# Editing a minibinder against Mycoplasma genitalium dihydrofolate reductase

A loop methionine, with its flexible, greasy side chain, marks this site on dihydrofolate reductase from Mycoplasma genitalium, the target of a 64-residue minibinder. Every structure here was modelled, and every binding outcome is a prediction drawn from those models, not a measurement.

Target sequence: MLIAIWAMTQEGLIGNNNTLPWMIKQELAHFKKTTLFQALLMGRKTYESLPKVFEKRTIFLLSKDQNYRFEEKGSEVKVINDFWPLIKSYQANKEKDLFICGGKSVYEQTINECDQLIVSIIKKKYKGDQFLKVDLSKFVLNEVVEFEEFNVNYYRKKQQ

Starting binder: MKEPSNITPAEIRRLQRRFPMLRFFFDEDGRAFYRPLDEDTVFEIPPDATEDEASEYLSVWFND

Predicted complex (target, then binder):
């Protein structure tokens, strides 16, 4: 299945200067727990924004530079220059999940192909320069998990 | 406009003791940063983050 996972403010803010506008322990812990042992797709800027990569993931790193130099950070990293073949393979395989982890351009191009969305809604307002505007009309809110500083909204794709 | 950090020099010293794998510092405008010792990349601590927020968030990355 394809699963997009992200955090945003109520206004859709997802970043500032290639980093998060907030530091919220429980939201990062939610991401860490949710993605454990999973395959992740992320763009180069998103990968570079991580101060460390959590162990026991397979990371598909989107970069047009196949010689992109990176340090292994406790997970297997595979550089790809096109995510469409990867997405199609995971759409065809119902036994494995691919987590779409951004950035903005990757979310915008892939969200309509996702089977599920896991969206943290940050309660406080923050300042930043990266906003995500997505059309959720094809998705149904299935569950909300409440935390002090954010809620997690679980969406699934409507059957049509 | 650059906003100075809420984090004080004393609080940076406490963060430095808790996270010896990181180097913490201020720039000339009072913005707070950290850099993993094994990397060249510098990360800003958001200006409105408290020491407690930064400490708890960084513990998820660095297993404290």
């Amino acid at each position: 299945m394809l699963i997009a996972i992200w955090a945003m403010t109520q206004e859709g803010l997802i970043g500032n200067n290639n980093t998060l506008p907030w530091m919220i322990k429980q939201e990062l812990a939610h991401f860490k727990k949710t993605t454990l042992f999973q395959a992740l797709l992320m763009g180069r800027k998103t990968y570079e924004s991580l101060p460390k990569v959590f162990e026991k993931r397979t990371i598909f790193l989107l970069s047009k530079d196949q010689n992109y130099r990176f340090e292994e950070k406790g997970s297997e990293v595979k550089v790809i220059n096109d995510f469409w073949p990867l997405i199609k393979s995971y759409q065809a395989n119902k036994e494995k999940d691919l987590f779409i982890c951004g950035g903005k351009s990757v979310y915008e191009q892939t969200i309509n192909e996702c089977d599920q969305l896991i969206v943290s809604i940050i309660k406080k307002k923050y300042k930043g320069d990266q906003f995500l505007k997505v059309d959720l009309s094809k998705f149904v809110l299935n569950e909300v998990v409440e935390f002090e500083e954010f809620n997690v909204n679980y969406y699934r794709k409507k059957q049509q | 406009m650059k906003e100075p950090s809420n984090i004080t020099p004393a609080e940076i010293r406490r963060l430095q003791r808790r996270f010896p794998m990181l180097r913490f510092f201020f720039d000339e405008d009072g913005r707070a940063f950290y850099r993993p010792l094994d990397e060249d990349t510098v990360f800003e601590i958001p200006p409105d983050a408290t020491e407690d927020e930064a400490s708890e968030y960084l513990s998820v990355w660095f297993n404290d």

At the start, binder I45, P46 and Y57 gathered around that methionine, target M23. The binder's second helix laid Y57, V60 and W61 against target L28, while binder Y34, F43, W61 and F62 met target P51. Each candidate was made from the best design so far, the baseline.

## R31N, T41K and E44Y

Benchmarked against the starting design, the R31N, T41K and E44Y candidate ranked higher for predicted binding. Binder T41 had only grazed target E48, whereas the longer lysine lay against it and hydrogen-bonded to its backbone. Binder Y44 brushed target T19 and M23, and N31 made no lasting contact. The lysine seemed the likeliest contributor, though it was not tested alone. All three edits were carried forward.

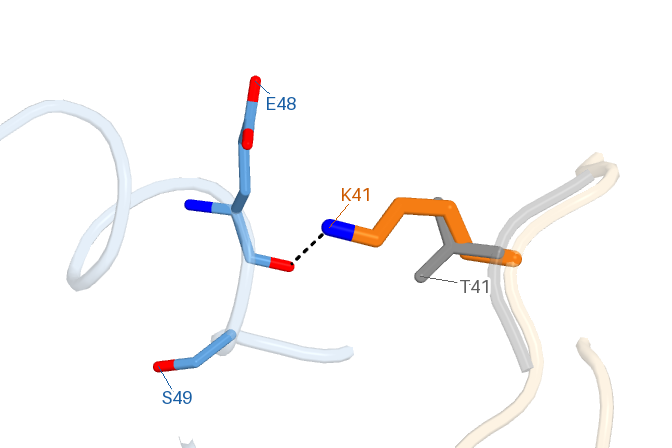
T41K beside target E48 and S49, with the old side chain gray, the new one orange and target residues blue. Throughout, dashed lines are the polar contacts of just the one model drawn; only those that persist from model to model count as bonds in the text.

## K41T, Y44L and P46A

The predicted outcome of K41T, Y44L and P46A was a probable loss of binding, so the baseline stayed. In this binder loop, L44 rested on target T19, and A46 kept target W22 and M23 but gave up P21. Threonine lost the hold on target E48, and binder V60 lost target K32 and F54. Any of these losses may have mattered.

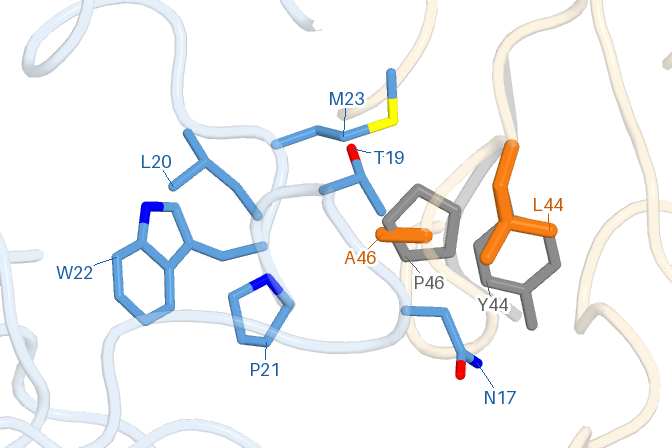
P46A and Y44L with target N17 and T19 through M23.

## D38K, E39I, Y57L and D64Q

D38K, E39I, Y57L and D64Q were expected to lower affinity sharply and were dropped. The binder could no longer be placed reliably. Its three edited loop residues had made little or no contact, but Y57 had spanned target M23, I24 and L28, a patch that leucine may be too small to cover.

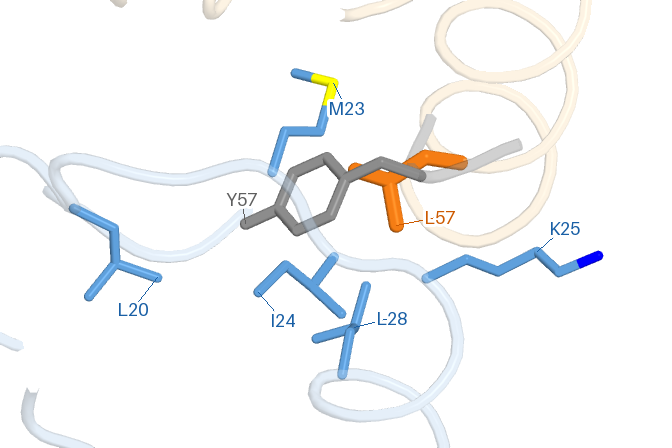
Y57L with target L20, M23, I24, K25 and L28.

## Y34L, I45A and D64S

Y34L, I45A and D64S severely impaired modelled binding, leaving no trustworthy pose, and were discarded. Binder Y34, on the second strand, had leaned on target P51, and loop residue I45 on target M23. Trimming both plausibly removed nonpolar support from two parts of the site at once.

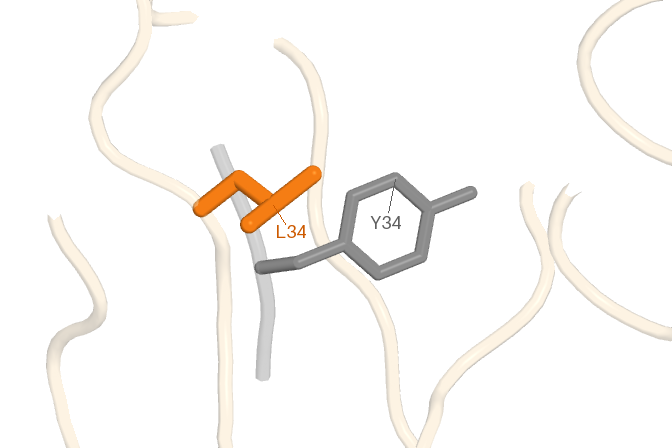
Y34L, with the old binder laid onto the new pose and no target residue near enough to draw.

## N31Q, K41T, Y44E and F62Y

For the N31Q, K41T, Y44E and F62Y candidate, predicted binding deteriorated, and the baseline held. Binder Y62 traded phenylalanine's packing on target P51 for a hydrogen bond to its backbone. Binder T41 lost the bond to target E48, and binder D38 and E39 came near target E71, suggesting repulsion between acids.

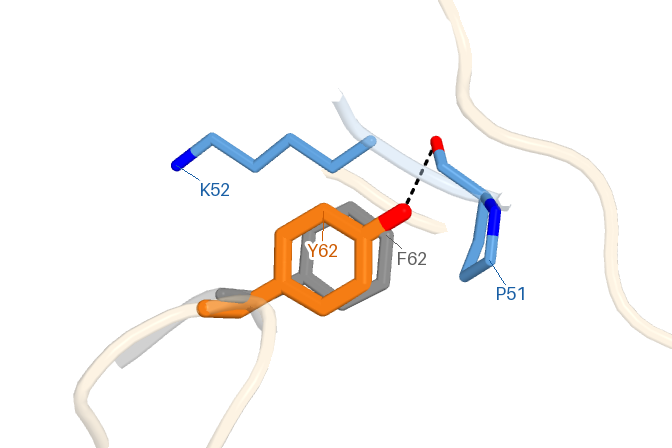
F62Y beside target P51 and K52.

## P36K, K41N, A49L and Y57V

Against the baseline, the P36K, K41N, A49L and Y57V candidate ranked far lower for predicted binding and was set aside. No dependable pose emerged. Valine is short and a poor helix former, so it presumably could not replace binder Y57 across target M23, I24 and L28, although the other edits may share the blame.

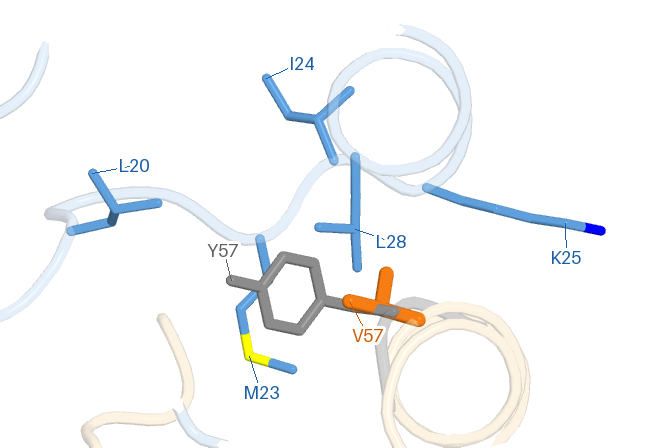
Y57V with target L20, M23, I24, K25 and L28.

## D48V, A54F, V60D and W61I

The computed outcome of D48V, A54F, V60D and W61I was a large loss of binding, and none was kept. Binder V60 and W61 had shared target L28 and F54, with the tryptophan also reaching target L50, P51 and K52. The new placement was uncertain, but a charge and a smaller side chain would seem ill suited to that largely oily surface.

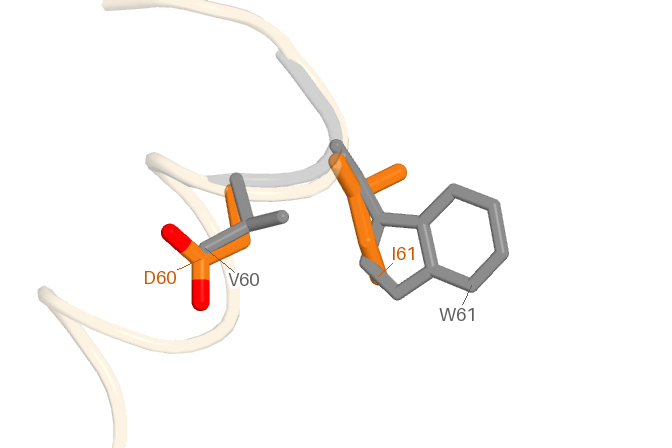
W61I and V60D, with the old binder laid onto the new pose and no target residue within drawing range.

## K41S, V60Y, W61D and F62M

K41S, V60Y, W61D and F62M were expected to weaken affinity greatly and were rejected. Three consecutive contact residues of the binder helix changed together, and no convincing complex formed. Replacing the broad indole of W61 with a carboxylate, which is costly to bury, was the most obvious suspect.

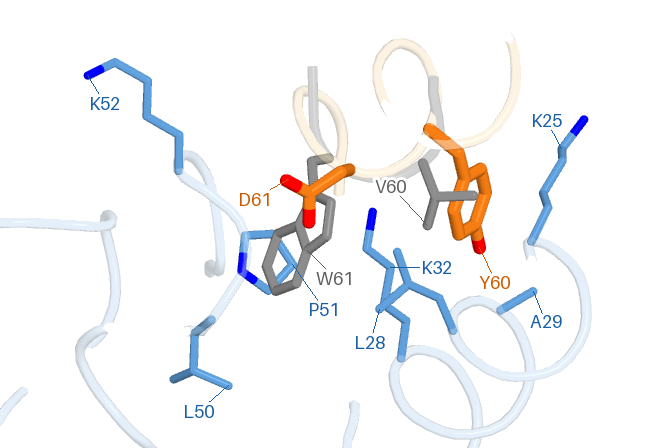
V60Y and W61D among target K25, L28, K32, L50, P51 and K52.

## Y44W, A54W, Y57S and F62P

Y44W, A54W, Y57S and F62P badly impaired predicted binding and went no further. Without a reliable pose, the causes can only be inferred. In the binder helix, serine removed the ring at 57, tryptophan may have crowded target M23, and proline could have disturbed the last turn.

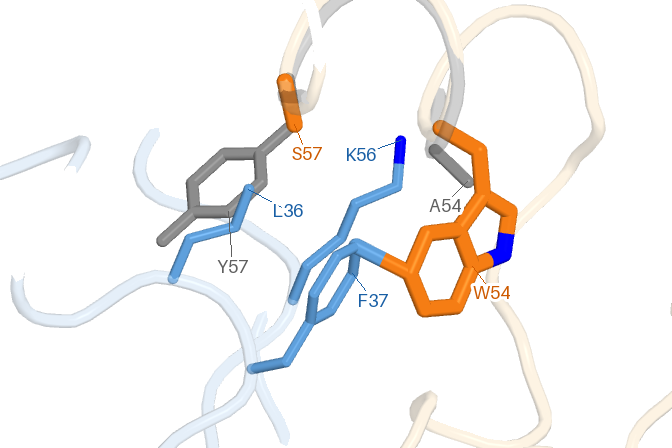
Y57S and A54W with target L36, F37 and K56, the old binder laid onto the new pose.

## K2Y, P46A and D48Q

For the K2Y, P46A and D48Q candidate, predicted binding improved greatly, making it the baseline. Binder D48 had skimmed target Y126, but glutamine settled against that ring and hydrogen-bonded to the backbone of target K125 and K127. Its amide reaches farther than aspartate and can both donate and accept. Binder Y2, M1 and Y44 also engaged target N17, while A46 stayed on target W22 and M23. Since P46A had already appeared in a probable loss, the other two edits offered the better explanation.

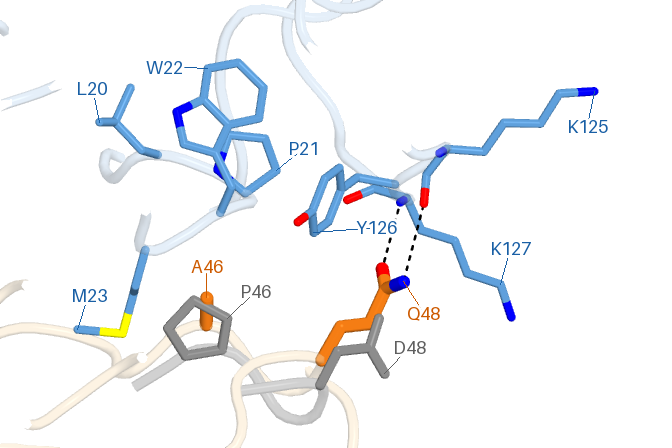
P46A and D48Q with target L20 through M23 and K125 through K127.

## R18K, L22M and F33W

Compared with the new baseline, the R18K, L22M and F33W candidate ranked lower for predicted binding and was dropped. None of these helix and strand positions held the target before or after. Binder E3 nevertheless lost its salt bridge to target K127, and Q48 its bond to target K125, perhaps through a shift in the binder's fold.

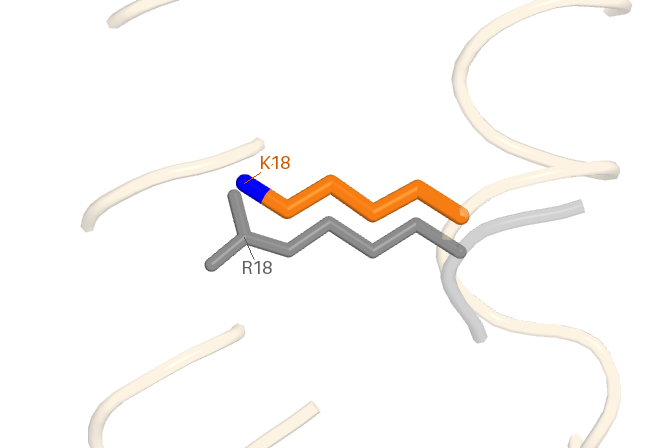
R18K, with no target residue close enough to draw.

## Y2K, K41T and F62Y

The modelled outcome of Y2K, K41T and F62Y was no real change in binding, so the baseline stood. Contact with target N17 thinned, but binder T41 now hydrogen-bonded to target E71 and K73, and Y62 moved onto target V53. Gains may have offset losses; lysine at binder position 41 was evidently not indispensable.

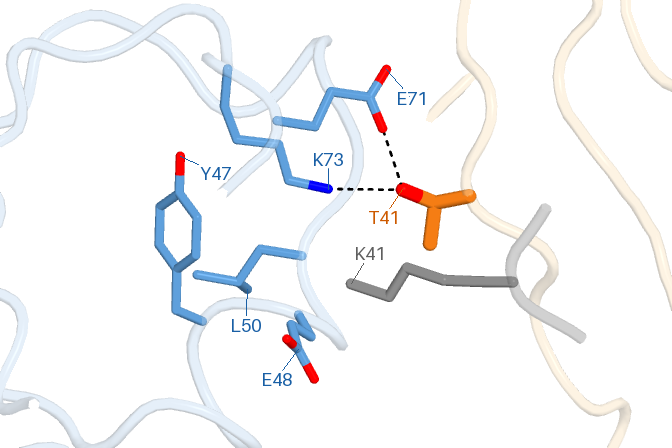
K41T with target Y47, E48, L50, E71 and K73.

## Y2R, E39Q and Q48E

Y2R, E39Q and Q48E were expected to lower affinity and were not adopted. Binder R2 still lay on target N17, and Q39 gained a bond to the backbone of target P51. Glutamate at binder position 48 kept target Y126 but lost the bonds to target K125 and K127. It matches glutamine in size but lacks a donor, which suggests that the amide mattered, though binder M1 and Y44 also let go of target N17.

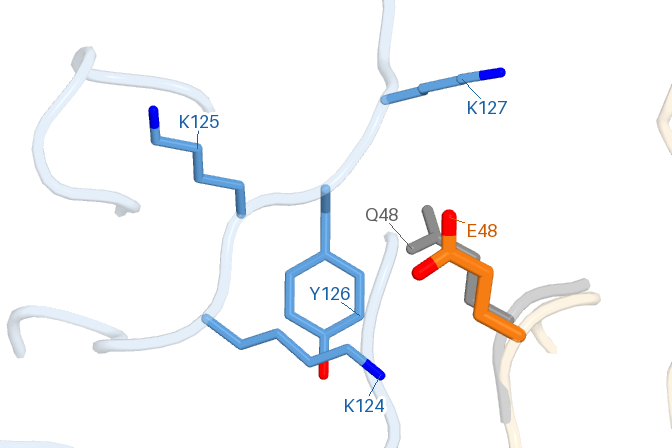
Q48E beside target K124 through K127.

## E28K, R35K, E39Q and S59D

E28K, R35K, E39Q and S59D improved predicted binding, and all four entered the baseline. Binder Q39 again bonded to the backbone of target P51, which glutamate had hardly reached, and M1 gained a backbone bond to target N16. Binder K28, K35 and D59 made no persistent contact. The new bonds may have outweighed the lost salt bridge between binder E56 and target K25.

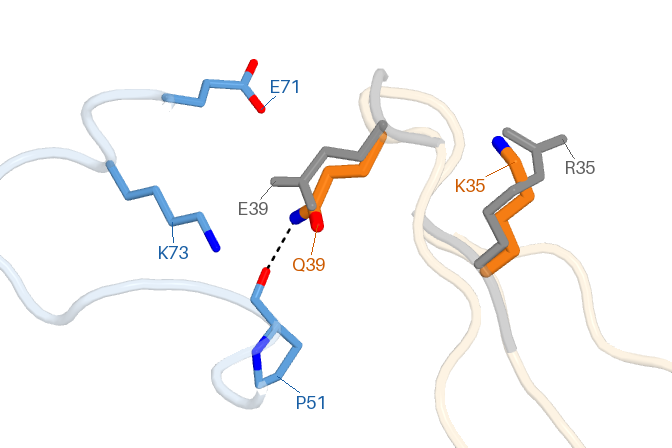
E39Q and R35K with target P51, E71 and K73.

## Y2R, I7L and Y44L

For the Y2R, I7L and Y44L candidate, predicted binding persisted essentially unchanged, and the baseline was retained. Binder R2 kept target N17, L44 kept target T19 but not N17, and L7 stayed out of contact. Binder M1 lost its backbone bonds while W61 gained one to target K52, possibly an even trade.

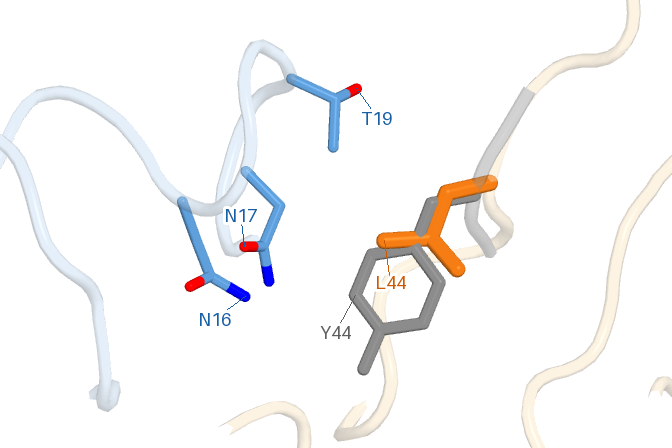
Y44L near target N16, N17 and T19.

## Y2Q, Y34M and V60W

Set against the baseline, the Y2Q, Y34M and V60W candidate ranked far lower for predicted binding and was discarded. No credible pose was found. Tryptophan may have been too bulky where binder V60 had fitted among target K25, L28 and F54, but the binder also lost the rings that met target N17 and P51.

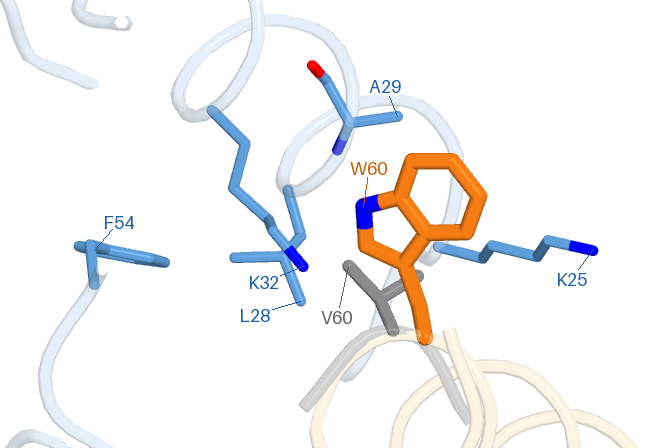
V60W with target K25, L28, A29, K32 and F54.

## The final design and what the target wants

The best design came from the E28K, R35K, E39Q and S59D candidate, which also carried K2Y, R31N, T41K, E44Y, P46A and D48Q. It ranked far above the start for predicted binding, with a confidently modelled interface.

Final binder: MYEPSNITPAEIRRLQRRFPMLRFFFDKDGNAFYKPLDQDKVFYIAPQATEDEASEYLDVWFND

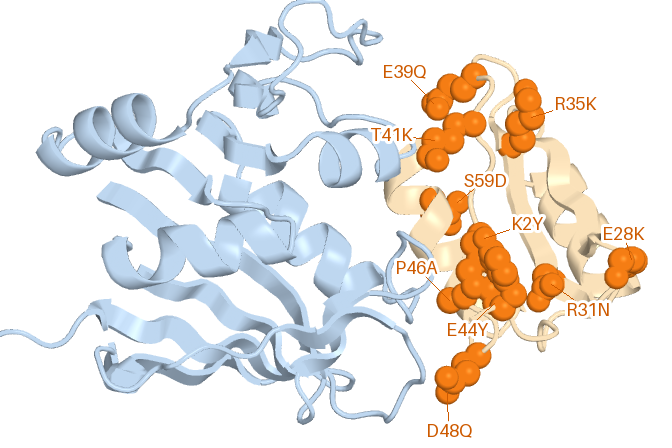
The final complex, with the target pale blue, the binder pale orange and side chains that differ from the start as orange spheres.

The predictions favor a hydrophobic helix face on the binder, with large aromatics at 57 and 61 and a compact valine at 60, covering target M23, L28 and F54. Binder Y34, F43 and F62 supply rings around target P51, and alanines at 46, 49 and 54 sit against target M23.

Around that core, they favor neutral amides that reach the target's backbone: binder Q48 for target K125 and K127, and binder Q39 for target P51. Binder positions 2, 41 and 44 appear more permissive, accepting tyrosine or arginine, lysine or threonine, and tyrosine or leucine, respectively, in some combinations.

They disfavor shrinking binder Y34, Y57 or W61, adding charge or bulk at 60, and placing an acid at 48. Even edits away from the interface can carry a predicted cost. Because edits always came in groups, each of these preferences remains an inference.